# Substitutions in a nanobody facing an ABM domain

We start with a nanobody of 124 residues, modelled with all three CDR loops against helices and strands of an ABM domain-containing protein from Reichenbachiella. Nothing here has been made or assayed, so every structure and binding effect is a prediction.

The target: MYRVIWRYRVESERIKDFLKVYDSKGDWVQLFSKSPDYVKTELFCETETNQMFITIDYWTSKEAYQEFYKKHKKEVDLIDALGDNMTSLEERVAELMT

The starting nanobody: QVQLVESGGGLVQPGGSLRLSCAASGFISRRSAMGWFRQDPGKEREFVAALELGSSRTAYADSVKGRFTISRDNAKNTLYLQMNNPKPEDTAVYYCARLFGPGDLGDIGDVDYWGQGTQVTVSS

Structure prediction before any mutation:
């Protein structure tokens, strides 16, 4: 199981819009669900601030994750561009294997 | 949709310094990386340095480690290559590149946008 952890700072006026794109029924999950190797995404709000969020994306393998991004680069760029208008920070915090 | 424009190339003396810039137009996802490749006439492009936009990860070719530094100005959407102590072997056309996907840094197979290139000549 391969996991990717992302952290975001979301503009306070854009949190509702952010959730529509990044939550478990949002644009990212809809895109990733095209792959049989995508498992799920979990979204968390950090307890210290209302503007900091974490996602954990679950994939069957790192190779499947990498291949999906290459195959769907236009769609990835489009959805990430939506988030860029909502976030001042988007960073990949960790990659995990188990 | 992404255009990359290099600048800052030219003639430099061994042991001097030169800074290359790459201005990006259009949106560049924080889920991608940017880098520098270089090419001698008649040879394949070779990796120089890369920076992952969504983390602090960087990678350097062994031949430039400790001499070249890659950096980015997020506010200006600009990538830099600081070339300290250049050698005649560093003479090449330098290309800015976007590497798409969460692959290993420096894989030329991940490049989907190239700049036009800028000539760096290190005097011998």
């Amino acid at each position: 199981m391969y996991r990717v952890i992302w952290r975001y700072r979301v503009e306070s006026e854009r949190i509702k819009d952010f959730l529509k794109v990044y939550d478990s029924k949002g644009d990212w999950v809809q895109l990733f669900s095209k792959s049989p190797d995508y498992v799920k995404t979990e979204l968390f709000c950090e307890t210290e601030t209302n503007q900091m969020f974490i996602t954990i994306d679950y994939w069957t393998s790192k190779e499947a994750y990498q291949e999906f991004y290459k195959k769907h680069k236009k769609e990835v760029d489009l959805i990430d561009a939506l988030g860029d208008n909502m976030t001042s920070l988007e960073e990949r915090v960790a990659e995990l294997m188990t | 949709q992404v255009q990359l424009v290099e600048s800052g190339g030219g003639l430099v003396q061994p042991g001097g310094s030169l800074r290359l810039s790459c201005a990006a137009s259009g949106f560049i996802s924080r889920r991608s990386a940017m880098g520098w490749f270089r090419q001698d006439p008649g040879k394949e492009r070779e990796f120089v340095a890369a920076l992952e936009l969504g983390s602090s990860r960087t990678a350097y070719a062994d031949s430039v480690k400790g001499r070249f530094t890659i950096s980015r100005d997020n506010a200006k959407n600009t990538l830099y290559l600081q070339m300290n102590n250049p050698k005649p072997e560093d003479t090449a056309v330098y290309y800015c590149a976007r590497l798409f996907g969460p692959g290993d840094l420096g894989d030329i197979g991940d490049v989907d946008y190239w700049g036009q290139g800028t000539q760096v000549t290190v005097s011998s």

Numbering is sequential along each chain, with no antibody scheme. CDR1 faces the target's acidic D80, D84 and E90, and its R31 also reaches the target's aromatic W6, Y8, W28 and Y69. CDR2 meets a strand at the target's R92, while CDR3 lies along the helical stretch from Y65 to D77.

Each variant is built from, and compared with, the best so far, our working design. Substitutions are always in the binder.

## R to Y at position 30

R30, in CDR1, forms a salt bridge with the target's D84, packs on E90 and hydrogen-bonds to D80 through its backbone. With tyrosine, the model finds binding more likely, and this becomes the working design. A hydrogen bond replaces the salt bridge, the other contacts stay, and the binder's R31 gains packing on V76. Positive charge seems dispensable here.

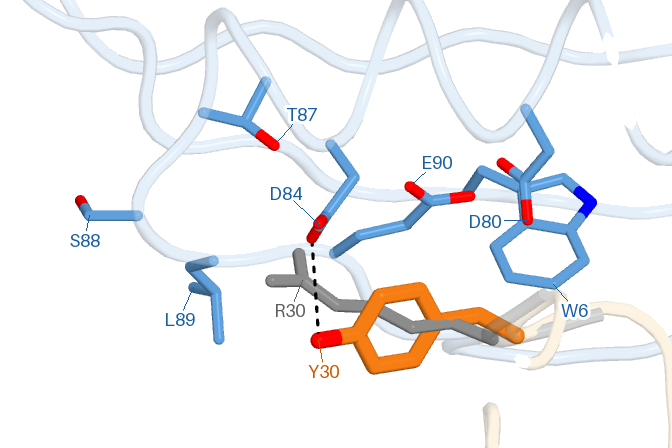
R to Y at position 30, with the old side chain gray, the new one orange, and target residues including D80, D84 and E90 blue. The close-ups each come from a single predicted structure, whose polar contacts are dashed; only those that persist from model to model count as bonds in the text.

## S to K at position 55, R to Y at position 98, D to Y at position 112

S55 in CDR2 grazes the target's R92, while R98 and D112 in CDR3 pair with its D77 and K73. This variant is a far poorer predicted binder, with no reliable placement. Losing those salt bridges could explain it, as could bringing lysine near R92.

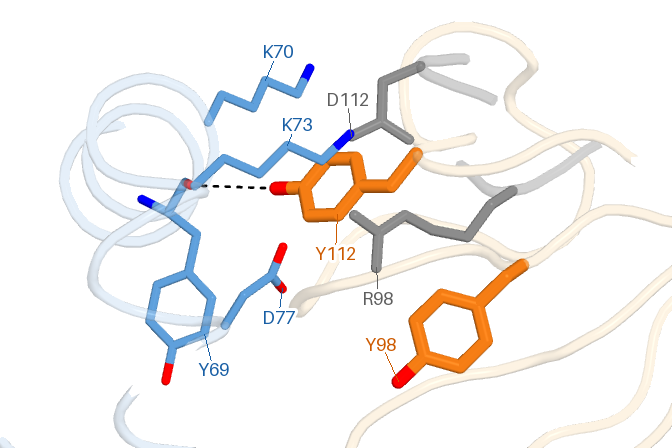
The tyrosine substitutions at 98 and 112, with the target's K73 and D77.

## G to A at position 54

G54, in CDR2, shares a backbone hydrogen bond with the target's R92. Alanine makes binding much less likely by the model, which cannot settle on a pose. Perhaps the loop, as it sits in this design, accommodates a methyl group poorly.

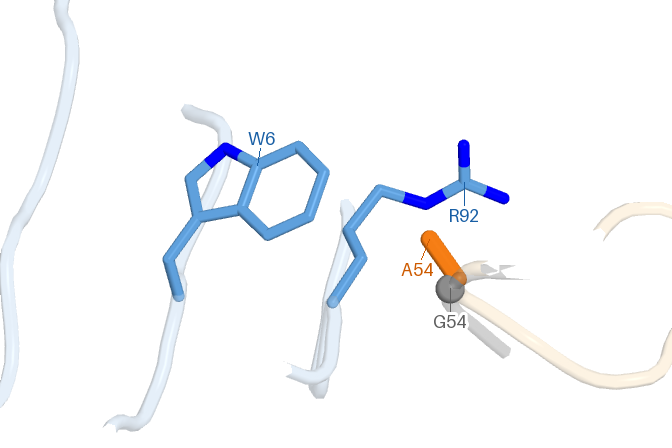
G to A at position 54, with the target's W6 and R92.

## G to N at position 101

G101, in CDR3, only brushes the target's Y69. The result is a far poorer predicted binder that finds no dependable position. So faint a contact does not explain the drop.

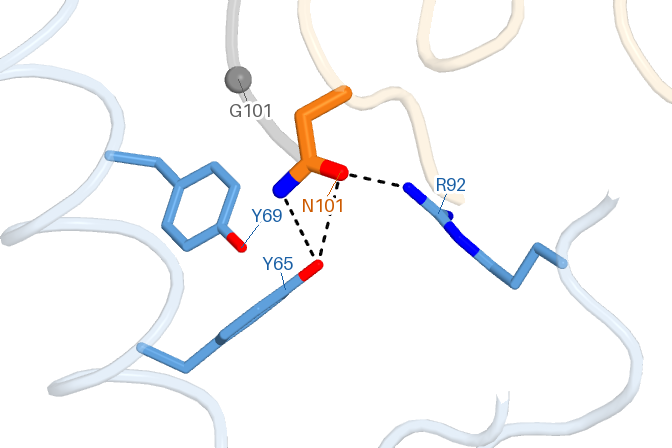
G to N at position 101, with the target's Y65 and Y69.

## F to L at position 27, Y to L at position 30

In CDR1, F27 rests on the target's D80, A81 and D84, and Y30 hydrogen-bonds to D84. By the model, the pair of leucines is far less likely to bind, and its placement is uncertain. Leucine offers neither a broad ring nor a polar tip, and either loss may matter.

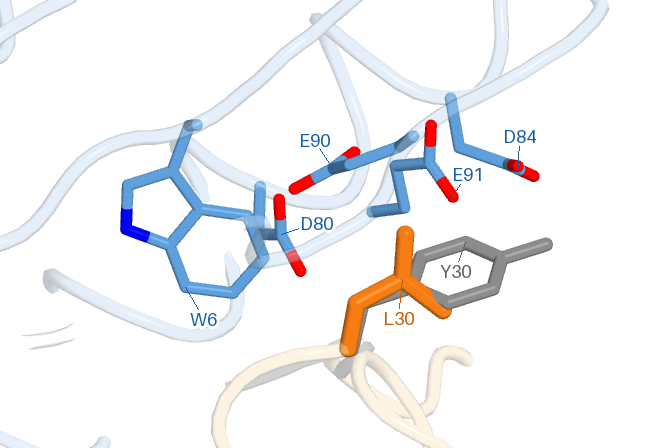
Y to L at position 30, overlaid on the earlier pose near the target's D80, D84 and E90.

## R to Y at position 31, R to G at position 57, F to H at position 100

R31 links the target's aromatic cluster to D80 and E90. R57, in CDR2, sits near the like-charged R92, and F100, in CDR3, packs on Y69, K70, K73 and V76. Predicted binding is much poorer, and no clear pose emerges. Any relief from repulsion is probably outweighed by disturbing two well-connected side chains.

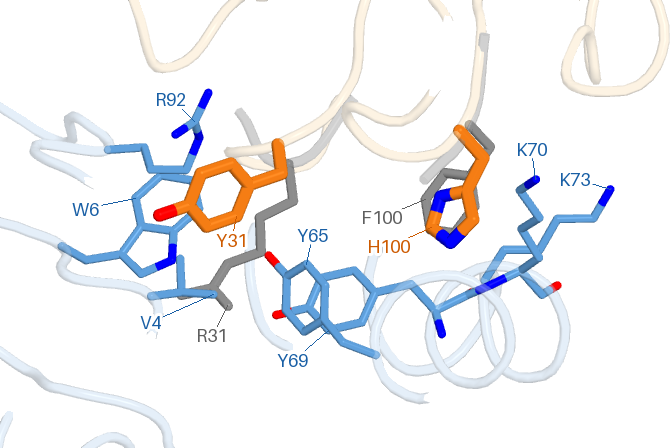
The substitutions to Y31 and H100, overlaid on the earlier pose with the target's W6, Y69 and K73.

## S to T at position 55

S55 has only its glancing contact with the target's R92. Adding a methyl group gives a far poorer predicted binder, which the model cannot place with confidence. The contacts offer no explanation.

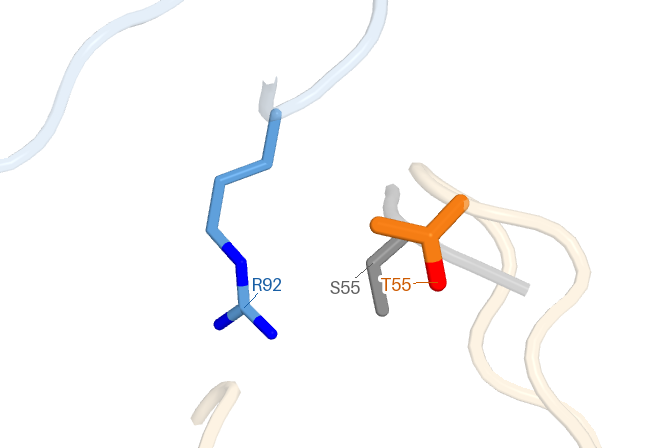
S to T at position 55, with the target's R92.

## R to L at position 31, P to F at position 102, D to T at position 110

Besides R31, this changes CDR3's P102, which lies on the target's Y65, Q66 and Y69, and D110, which pairs with K70. The model rates binding far less likely and leaves the pose unresolved. Lost charge pairs and a loop deprived of proline's rigidity are both plausible causes.

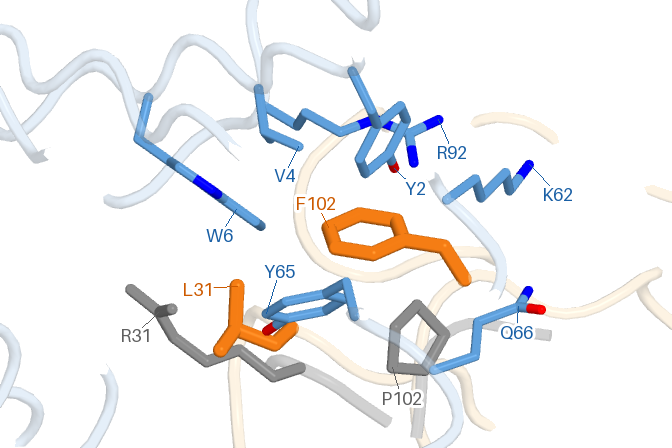
The substitutions to L31 and F102, with the target's W6, Y65 and Q66.

## S to L at position 29, R to S at position 57, F to A at position 100

S29, in CDR1, hydrogen-bonds to the target's D80, R57 neighbors R92, and F100 covers the helix around K73. We get a much poorer predicted binder with no convincing placement. Removing both a hydroxyl and a large ring probably costs too much contact.

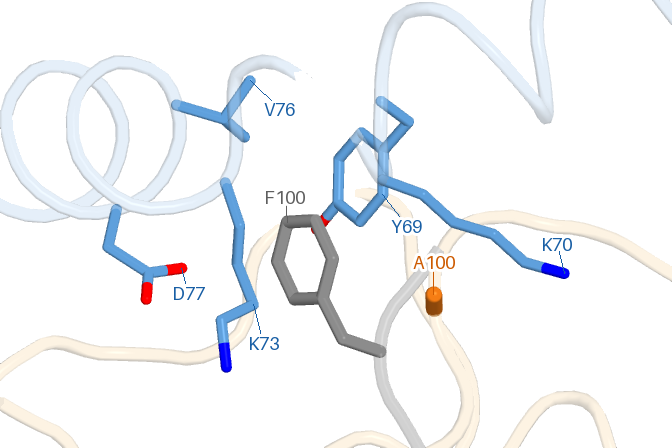
F to A at position 100, with the target's Y69, K70, K73 and V76.

## F to I at position 27, F to Y at position 100, P to A at position 102

All three original residues pack on target helices: F27 around A81, F100 around K73 and P102 around Y65. Binding becomes far less likely by the model, and the pose is indeterminate. The fit may depend on side-chain shape, though no single substitution can be blamed.

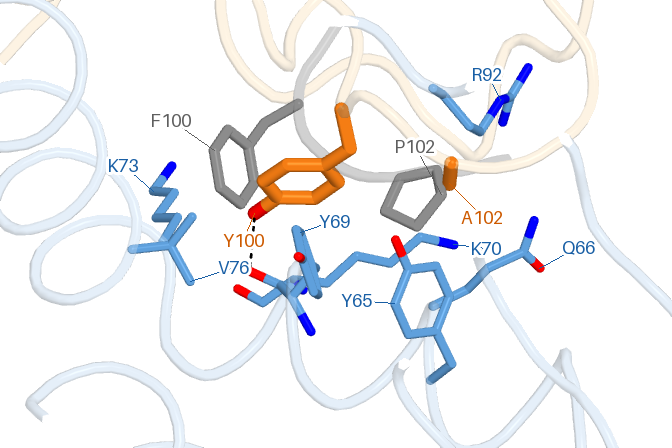
The substitutions to Y100 and A102, with the target's Y65, Y69 and K73.

## Y to K at position 30, S to T at position 55, D to S at position 104

Y30 touches the target's D80, D84 and E90, S55 skims R92, and D104 in CDR3 has no lasting partner. The combination is a better predicted binder, and we carry all three forward.

The pose shifts. K30 forms a salt bridge with D84 and reaches T87 and S88, T55 packs on E91, and the backbone of S104 hydrogen-bonds to E95. The binder's P102 gains V4 and W6, while R31 loses its E90 salt bridge and some packing. Threonine hurt on its own, so its effect apparently depends on its surroundings.

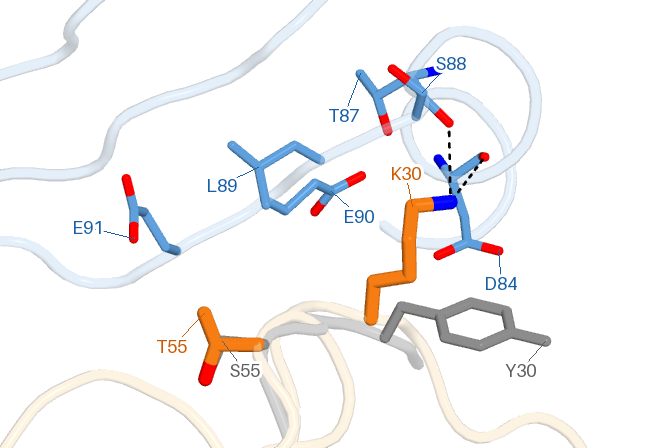
The substitutions to K30 and T55, with the old binder overlaid on the new pose near the target's D84, E90 and E91.

## G to A at position 54, S to E at position 104

G54 now only grazes the target's L89 and E90, and S104 has its backbone bond to E95. By the model, this variant is more likely to bind, so it takes over as the working design.

The pose moves again. A54 packs on W6 and restores the backbone bond with R92, while E104 has no steady contact. The binder's K30 trades its D84 bonds for a backbone bond to D80, and R31 regains packing on Y69 and V76. Alanine's methyl seems to find room in this setting, although the two substitutions share the credit.

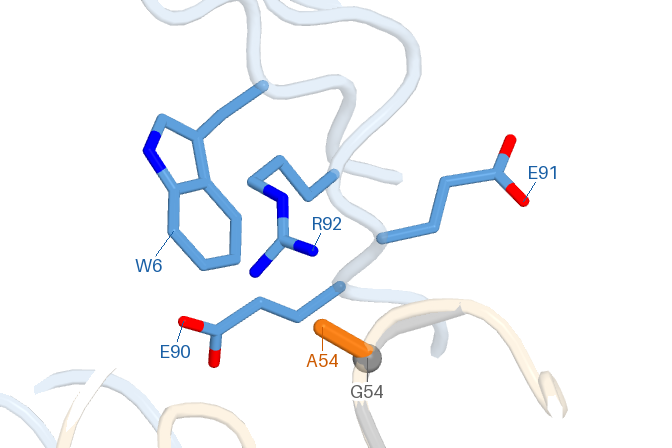
G to A at position 54, with the old binder overlaid on the new pose near the target's W6 and R92.

## R to L at position 31, F to W at position 100

R31 hydrogen-bonds to the target's Y8 and Y69 and pairs with D80 and E90, while F100 packs on Y69, K73 and V76. Together these substitutions give a far poorer predicted binder. L31 keeps only packing on W6 and Y69. W100 still lies on the helix, but the binder's R98 now sits near the like-charged K73. The loss of arginine's polar network is the likeliest cause, though it is not isolated.

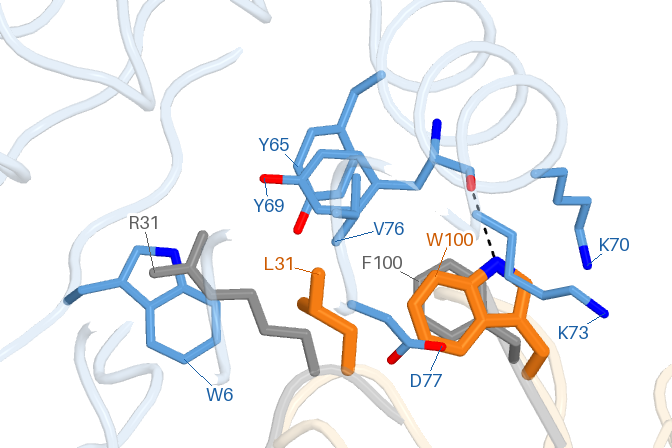
The substitutions to L31 and W100, with the target's W6, Y69, K73 and V76.

## A to H at position 54, D to W at position 110

A54 sits against the target's W6 and R92, and D110 pairs with K70. The model judges this variant much less likely to bind. H54 adds packing on E91 and R92, and W110 lies on Q66 and K70, but the salt bridge and several CDR1 contacts disappear. The extra bulk may unseat CDR1.

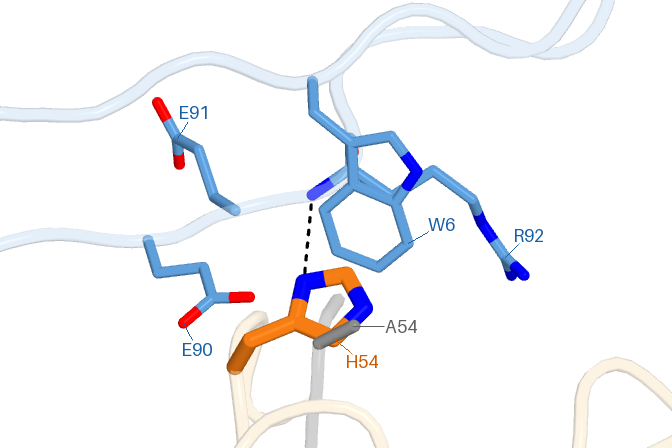
A to H at position 54, with the target's W6, E91 and R92.

## K to R at position 30, R to H at position 31, A to G at position 54

K30 touches the target's D80 and E90, R31 holds its polar network, and A54 packs on W6. Predicted binding is far poorer, with no trustworthy pose. Two substitutions restore starting residues, so suspicion falls on histidine, which is shorter than arginine and mostly uncharged.

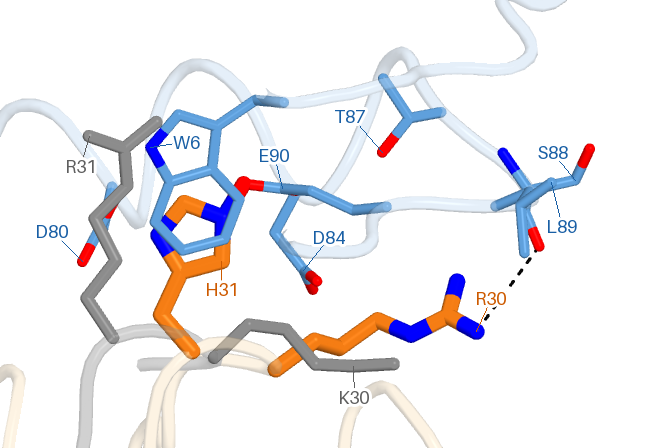
The substitutions to R30 and H31, with the target's W6, D80 and E90.

## G to N at position 101

G101 now makes slight contact with the target's K70. This time asparagine gives a better predicted binder, and we keep it. N101 and F100 both gain packing on K70, P102 exchanges packing on Q66 for a backbone hydrogen bond, and S29 reaches D77. The intervening changes may have positioned the loop to accept a side chain.

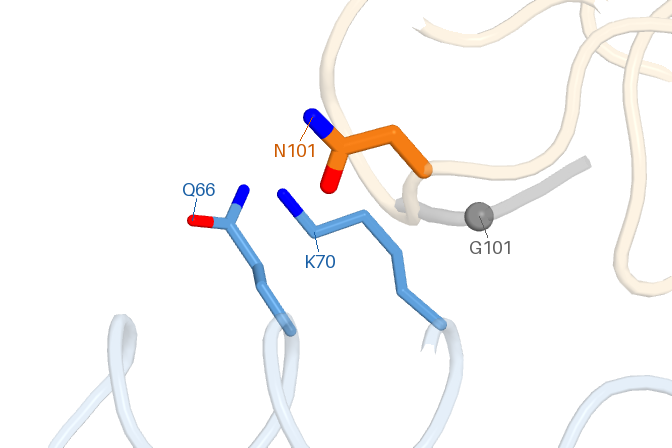
G to N at position 101, with the target's Q66 and K70.

## The resulting design

That variant is the best overall, a far better predicted binder than the start, with a confidently modelled interface. It carries K30, A54, T55, N101 and E104, and here E104 pairs with the target's K62 and hydrogen-bonds to Q66.

Its sequence: QVQLVESGGGLVQPGGSLRLSCAASGFISKRSAMGWFRQDPGKEREFVAALELATSRTAYADSVKGRFTISRDNAKNTLYLQMNNPKPEDTAVYYCARLFNPGELGDIGDVDYWGQGTQVTVSS

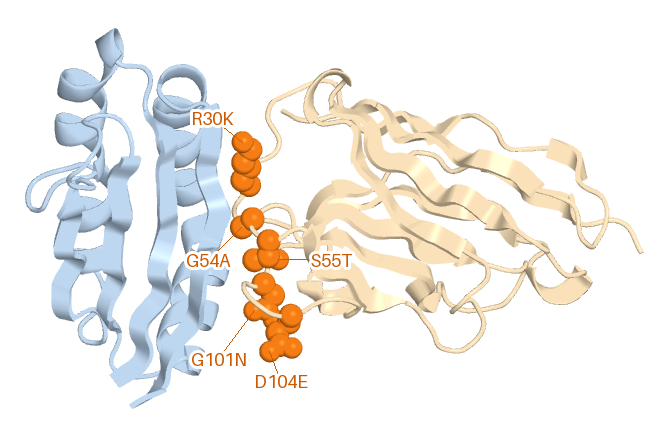
The final complex, with the target pale blue, the binder pale orange and the changed side chains as orange spheres.

## What this target wants

The predictions favor arginine at binder position 31, long enough to pack among the target's aromatics while pairing with D80 and E90. Around it, they favor F27 on the helix, a small hydrogen-bonding S29, and a long, polar-tipped residue such as lysine at 30. In CDR2, a small residue at 54 bonds to the backbone of the target's R92, whose charge the binder's E52 complements. In CDR3, F100 and P102 supply packing, while R98, E104 and D112 meet opposite charges on the target.

The predictions discourage replacing R31 or F100, trading salt bridges for bulky rings, and crowding position 54, although that evidence comes from combined substitutions. Finally, A54, T55 and N101 each hurt alone in an earlier design, yet all appear in the best one. At these positions, what the predictions favor depends on the rest of the binder.